# A nanobody at the C-terminal end of arsenate reductase

The surface this nanobody covered lay mostly at the C-terminal end of an archaeal arsenate reductase (glutaredoxin). There a strand and a loop led into a short helix and an acidic tail, offering a mix of carboxylates, exposed backbone and nonpolar patches. All structures and binding effects here were computed, and none of the nanobodies was made or assayed.

The target sequence: MRFYHNPRCSKSRQALALLEERGCEVNVVRYLETGVVEEDLPLLAQLDGIVRKKDAGKAVMASLQNEEDIMNLLRTNPKVLERPVLISGQQAVIGRPPEDVLSLLDEA

The starting nanobody: QVQLQESGGGLVQAGGSLRLSCAASGNIRSYRFMGWYRQAPGKEREFVAAINRRGRAYYADSVKGRFTISRDNAKNTVYLQMNSLKPEDTAVYYCASIPTRYWGQGTQVTVSS

Structure prediction before any mutation:
């Protein structure tokens, strides 16, 4: 599983702690340092609210017409990515609130 | 595509009980995670409880032991039994499916001291 993390974000830290509590091993992506993983872009672009409106700005938000536009934005300006995000296989979830990351664990 | 309708809110004295219902239009079995969230005035929406498609329940620490989530797949409905209610439980309660993020309109719960 891949976990998009900003250690300065409390919701990102809380979501990671929930995963660690359950013994989940996740590959942490510090996307502000390394950018968004290219193969994740199509899946991320499908998530409602994946672009932080405050960071992208009104003009950029108005220019987004399709998934390719969102993918290009996330590729070139990863700071606009909403965080945290958990990816497991072909599924993704934004951890807001943090407990939403539990939705991908499919625990019995 | 999916519509969620909350019901069962109301005014109750501290220590009382309420049962919230979330009726889904559509196939509830396709939802991996059905949850209850709440938002008090001036606060962020917070997690309350959720149930996954396998029947595993999750609770916020603040409600453990007082609230019970359940689902009835035949009725396409998720329930939240709220016991030992406190004034700090006062909020609008929302039902949601995750990860697809379908939300209901919310139901008001008011707990008087």
């Amino acid at each position: 599983m891949r976990f998009y993390h900003n250690p300065r974000c409390s919701k990102s830290r809380q979501a990671l702690a929930l995963l660690e509590e359950r013994g989940c091993e996740v590959n942490v992506v510090r996307y502000l340092e390394t950018g968004v993983v290219e193969e994740d872009l199509p899946l991320l672009a499908q998530l409602d609210g994946i672009v932080r409106k405050k960071d992208a700005g009104k003009a950029v938000m108005a220019s987004l017409q399709n998934e390719e536009d969102i993918m290009n934005l996330l590729r070139t300006n990863p700071k606009v990515l909403e965080r945290p995000v958990l990816i497991s296989g072909q599924q993704a979830v934004i951890g807001r609130p943090p407990e939403d990351v539990l939705s991908l664990l499919d625990e019995a | 595509q999916v519509q969620l309708q909350e019901s069962g809110g109301g005014l109750v004295q501290a220590g009382g009980s309420l049962r919230l219902s979330c009726a889904a239009s559509g196939n509830i079995r396709s939802y991996r995670f059905m949850g209850w969230y709440r938002q008090a005035p001036g606060k962020e929406r917070e997690f309350v409880a959720a149930i996954n498609r396998r029947g595993r329940a999750y609770y916020a620490d603040s409600v453990k032991g007082r609230f019970t989530i359940s689902r009835d797949n035949a009725k396409n409905t998720v329930y939240l039994q709220m016991n030992s209610l406190k004034p700090e439980d006062t909020a609008v309660y929302y039902c949601a499916s995750i990860p697809t993020r379908y939300w209901g309109q919310g139901t008001q719960v008011t707990v008087s001291s």

Residues are numbered sequentially along each chain, without an antibody numbering scheme. Each mutant was made from, and compared with, the best design so far, called the parent sequence.

## CDR2 and the acidic tail

Changing the binder's Asn52 to Gln and Arg53 to Lys was expected to hurt binding badly. Asn52 had hydrogen-bonded to the backbone of target Glu107, whereas the longer Gln bonded to that of Leu105 and rested against Glu107. Position 53 traded a salt bridge with target Asp106 for a backbone hydrogen bond to Glu107. The binder's Arg54 and Arg56 also lost some packing, suggesting a looser fit along the tail.

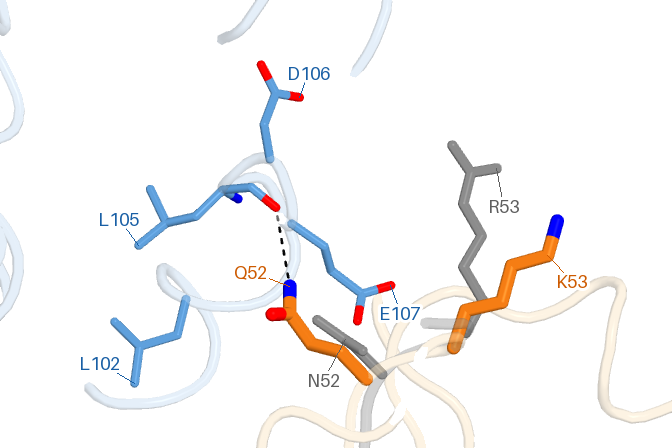
Asn52 to Gln and Arg53 to Lys, with old side chains in gray, new ones in orange, and target Leu105, Asp106 and Glu107 in blue. Here and below, any dashes link polar atoms that lie close in one sampled model; only those that persist from model to model count as bonds in the text.

Arg53 to His with Arg56 to Phe was expected to help. His53 replaced the salt bridge to target Asp106 with a hydrogen bond. Phe56 gave up a hydrogen bond to the backbone of target Ala108 but still lay against Glu107 and Ala108. A flat ring may have suited the tail better than a flexible arginine, though neither mutation was tried alone. Both entered the parent sequence.

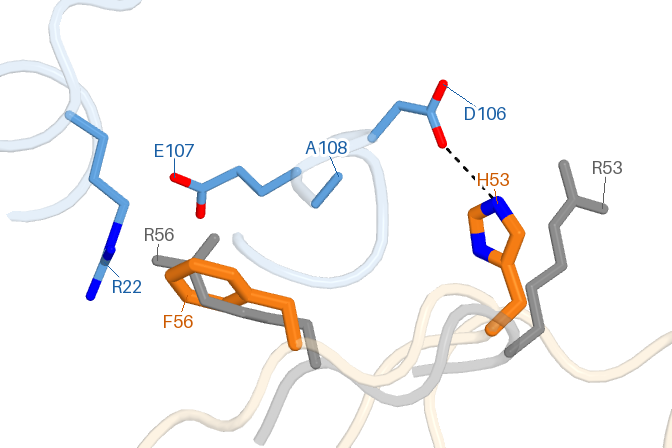
Arg53 to His and Arg56 to Phe beside target Arg22, Asp106, Glu107 and Ala108.

Asn52 to Glu and Tyr58 to Arg were together expected to hurt severely. In the parent, Tyr58 touched target Arg22, Leu102 and Glu107 and hydrogen-bonded to Glu107. The mutant could not be placed reliably, so its contacts were unknown. Repulsion was plausible, with a new acid near the acidic tail and a new arginine near target Arg22.

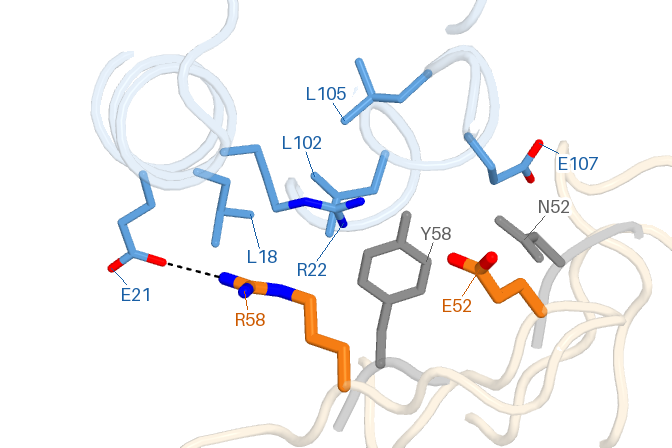
Asn52 to Glu and Tyr58 to Arg among target Glu21, Arg22, Leu102 and Glu107.

## The helix and its edges

Pairing Phe33 to Lys with Arg101 to Val was expected to hurt greatly. Phe33, in CDR1, had covered Leu102 and Ser103 of the target helix, while Arg101, in CDR3, bonded to the backbone of target Ile94 and formed a salt bridge with Asp100. No dependable complex emerged, perhaps because lysine brought charge to a nonpolar contact and valine lacked arginine's polar reach.

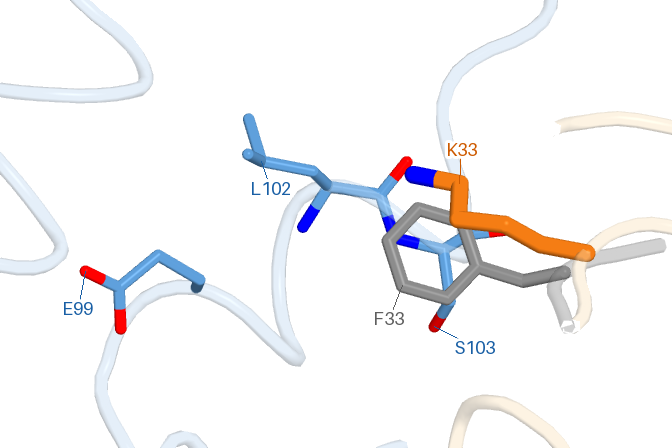
Phe33 to Lys, laid onto the parent's pose, with target Glu99, Leu102 and Ser103.

Asn52 to His plus Tyr58 to Ile was expected to hurt by a wide margin. The binding position became uncertain. Isoleucine is hydrophobic but has neither the ring that lay on target Leu102 nor a hydroxyl to offer Glu107, and histidine may have fitted poorly where asparagine met the tail's backbone.

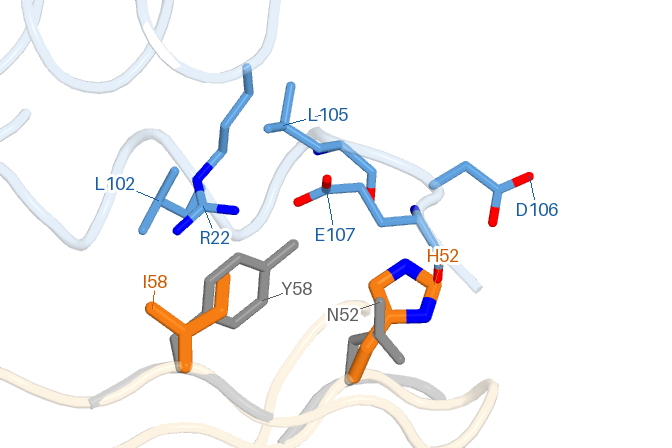
Asn52 to His and Tyr58 to Ile, overlaid on the parent's pose, near target Arg22, Leu102 and Glu107.

With His53 to Lys and Ile98 to Pro, the next mutant was expected to help, and it became the parent sequence. Lys53 lost histidine's hydrogen bond to target Asp106 and found no lasting partner. Pro98 stayed against target Asp100 but no longer reached Ser103, and the binder's Arg101 lost its links to target Ile94 and Asp100. These losses did not explain the gain, although proline may have stiffened CDR3 in a useful shape. Lys53 had also appeared in the first mutant, which made Gln52 the likelier problem there.

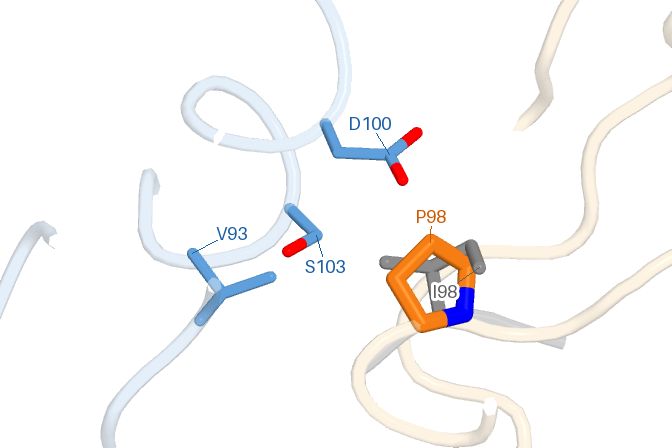
Ile98 to Pro beside target Val93, Asp100 and Ser103.

## Around the binder's Tyr58

Asn52 to Ser, combined with Tyr58 to Arg, was expected to hurt heavily. The prediction settled on no clear arrangement. Serine may have been too short to reach the backbone of target Glu107, and arginine again put a positive charge where a ring had lain against target Arg22 and Leu102.

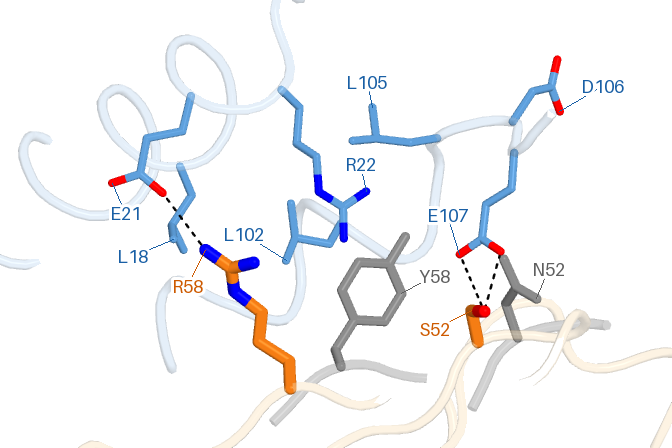
Asn52 to Ser and Tyr58 to Arg with target Arg22, Leu102, Asp106 and Glu107.

Mutating Tyr58 to Gln and Pro99 to Tyr was expected to hurt a great deal. Pro99 had sat against Val93 on the target strand, where tyrosine might have been too bulky. Glutamine at 58 could still form hydrogen bonds but offered little surface to target Leu102. Without a trustworthy model of the complex, both explanations remained guesses.

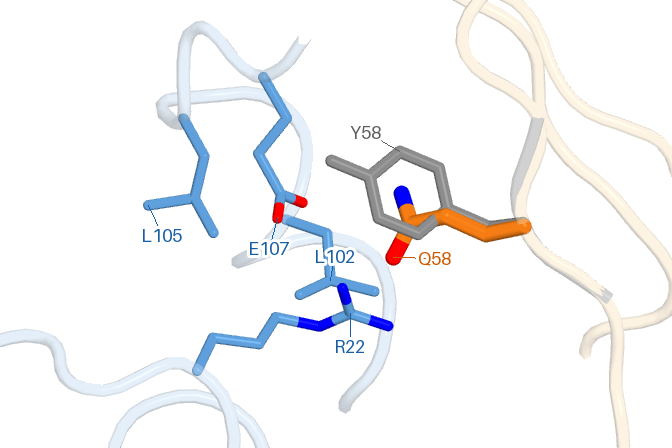
Tyr58 to Gln, placed on the parent's pose, with target Arg22, Leu102, Leu105 and Glu107.

Arg32 to Thr and Tyr58 to Glu were expected to hurt sharply. In the parent, Arg32 leaned on target Gln91 and hydrogen-bonded both to it and to the backbone of Ser103, a span threonine probably could not cover. The pair also made the binder more negative against an acidic surface, and its placement was left unresolved.

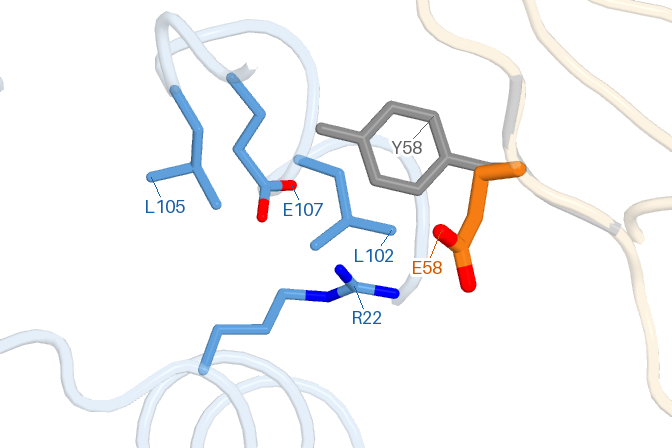
Tyr58 to Glu, superimposed on the parent's pose, near target Arg22, Leu102 and Glu107.

## From the tail's tip to the strand

Phe56 to Tyr with Pro98 to Lys was expected to hurt, though less than the preceding mutant. Tyr56 kept the ring's contacts with target Glu107 and Ala108, Lys98 added a salt bridge to its packing against target Asp100, and the binder's Arg101 newly touched target Asp48. The contacts alone did not account for the setback. Losing proline's rigidity was one possible cost.

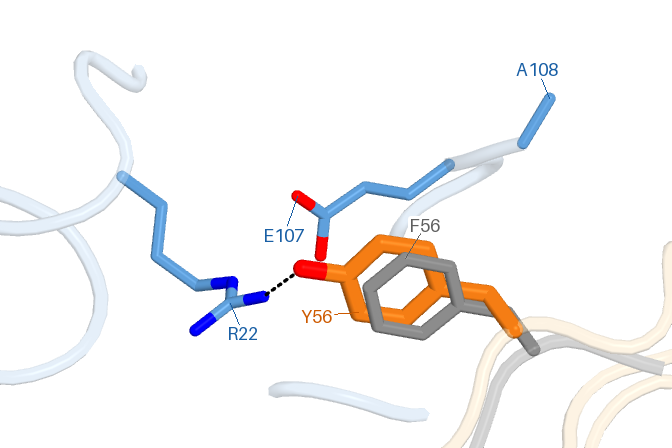
Phe56 to Tyr beside target Arg22, Glu107 and Ala108.

Two nonpolar swaps, Phe33 to Leu and Pro99 to Ile, were expected to hurt severely. The original residues had lain on the target helix at Leu102 and Ser103 and on the strand at Val93, respectively. The mutant had no convincing placement, suggesting that shape mattered beyond hydrophobicity at one or both sites.

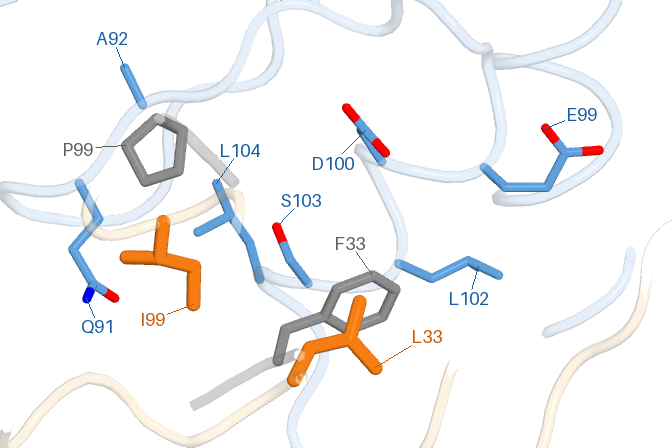
Phe33 to Leu and Pro99 to Ile among target Gln91, Ala92, Leu102 and Ser103.

## Around the target's Asp106

Asn52 to His alongside Arg54 to Lys was expected to hurt badly. Like glutamine earlier, His52 bonded to the backbone of target Leu105 instead of Glu107. Arg54 had held target Asp106 through a salt bridge and a bond to its backbone while lying against Asp106 and Ala108. Lysine, with the same charge but no broad guanidinium group, only grazed Asp106 and Glu107. The binder's Arg32 picked up a salt bridge to Asp106, and its Pro99 lost contact with target Val93.

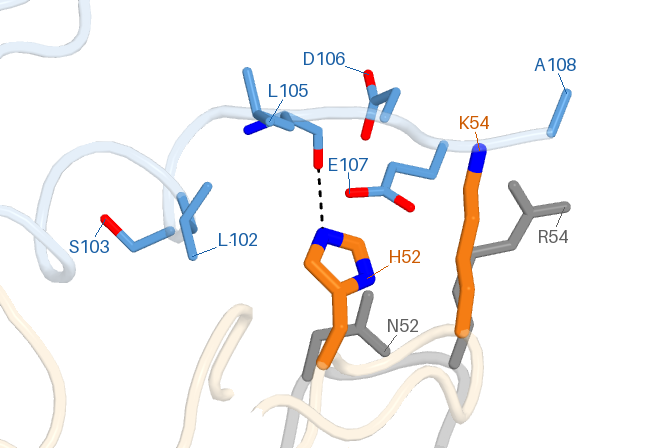
Asn52 to His and Arg54 to Lys along target Leu105, Asp106, Glu107 and Ala108.

The combination of Phe33 to Val and Arg54 to Leu was expected to hurt greatly. No reliable binding geometry was found. Leucine could not reproduce arginine's polar hold on target Asp106, and valine probably covered less of the target helix than the ring had.

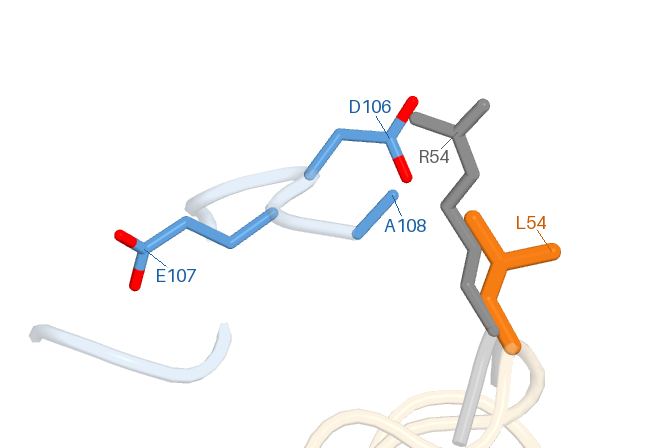
Arg54 to Leu, set onto the parent's pose, with target Asp106, Glu107 and Ala108.

Changing Arg32 to Phe and Arg54 to Ser was expected to hurt heavily. This removed the side chains that had bonded to target Gln91, Ser103 and Asp106, along with positive charge that likely complemented the tail. Where the mutant would sit remained unclear.

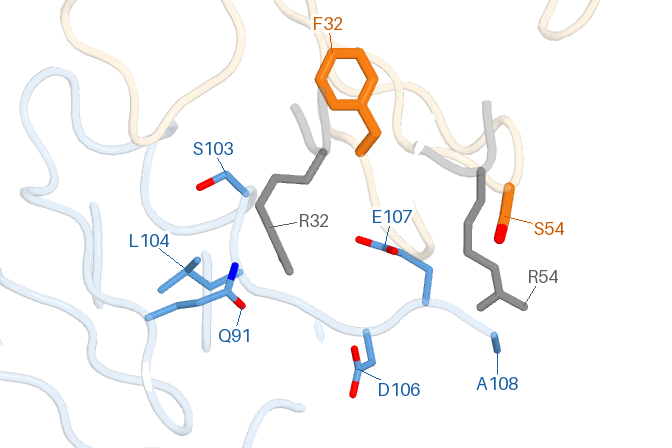
Arg32 to Phe and Arg54 to Ser near target Gln91, Ser103, Asp106 and Ala108.

## Where the helix meets the tail

Arg32 to Tyr and Tyr58 to Leu were expected to hurt by a large margin. The modelled complex was too uncertain to read. Tyrosine may not have matched arginine's reach between target Gln91 and Ser103, and leucine's side chain could not hydrogen-bond to target Glu107.

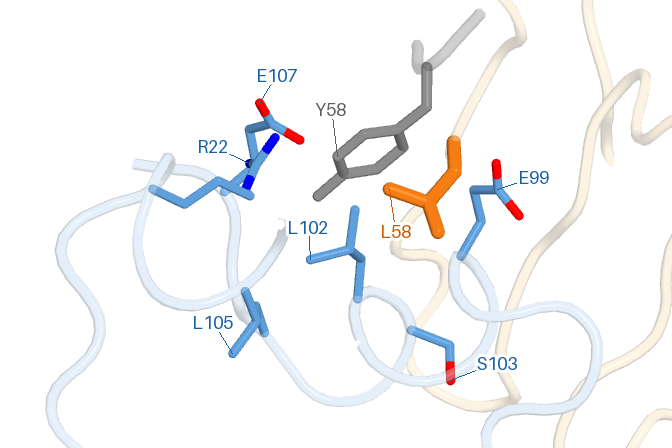
Tyr58 to Leu with target Arg22, Leu102, Leu105 and Glu107.

Together, Asn52 to Lys and the binder's Tyr102 to Val were expected to hurt sharply. Neither side chain at binder position 102 made lasting contact with the target. Lys52 bonded to the backbones of target Leu102 and Leu105 in place of Glu107, and the binder's Arg54 lost its packing and salt bridge with target Asp106. A longer residue at 52 again seemed to unsettle the tail contacts, although an indirect effect of Val102 could not be excluded.

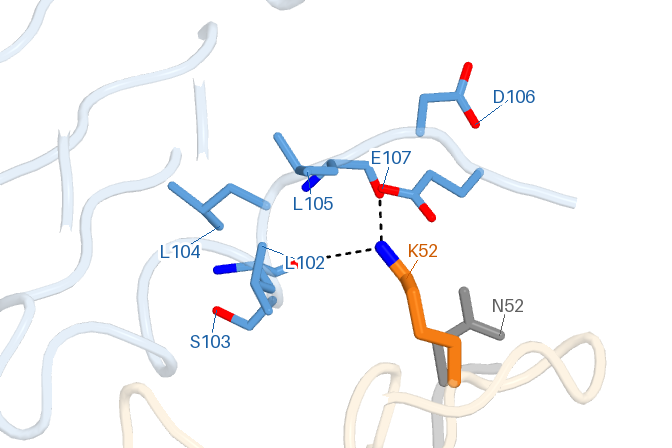
Asn52 to Lys beside target residues Leu102 through Glu107.

Phe33 to Ser with Tyr102 to Asp was expected to hurt a great deal. Small, polar serine probably left target Leu102 and Ser103 poorly covered. The binder's Tyr102 had no stable contact to lose, but aspartate added negative charge against an acidic partner. The mutant could not be positioned with confidence.

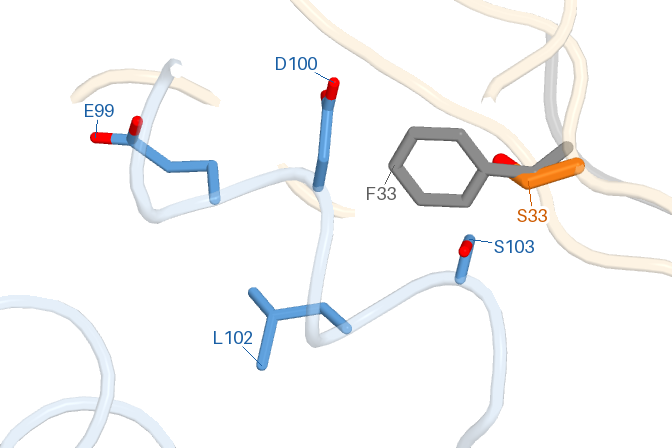
Phe33 to Ser near target Glu99, Asp100, Leu102 and Ser103.

## The whole interface

The best design carried Arg53 to Lys, Arg56 to Phe and Ile98 to Pro. It was predicted to bind better than the starting nanobody, and its interface was modelled with confidence.

The final sequence: QVQLQESGGGLVQAGGSLRLSCAASGNIRSYRFMGWYRQAPGKEREFVAAINKRGFAYYADSVKGRFTISRDNAKNTVYLQMNSLKPEDTAVYYCASPPTRYWGQGTQVTVSS

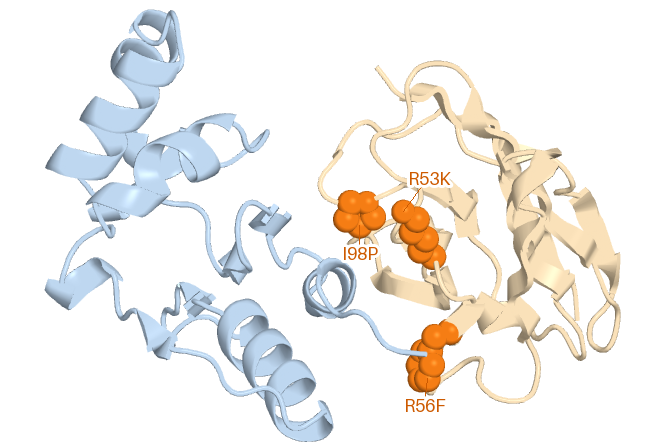
The final complex, with the target in pale blue, the binder in pale orange and side chains that differ from the start as orange spheres.

Because mutations came in pairs, lessons about single positions were inferences. The predictions favored aromatic rings on the target helix, with Phe33 over Leu102 and Ser103, and Tyr58 against Arg22 and Leu102 while bonding to Glu107. Every mutant with an aliphatic, polar or charged replacement at either position fared far worse.

Along the tail and its approach, they favored precise polar contacts: Asn52 on the backbone of target Glu107, Arg54 on Asp106, and Arg32 between Gln91 and Ser103. Phe56 suited the tail's tip, and position 53 needed no direct contact. In CDR3, compact prolines at 98 and 99 were favored against target Asp100 and Val93. The framework's Tyr37 and Phe47 covered the area around target Pro97, and its Glu44 paired with target Lys11, but none of these was varied.

The predictions argued against removing the rings at 33 and 58, resizing Asn52, or replacing the arginines at 32 and 54, even with lysine at 54. On this acidic surface, they favored keeping those close-fitting side chains over simply adding salt bridges.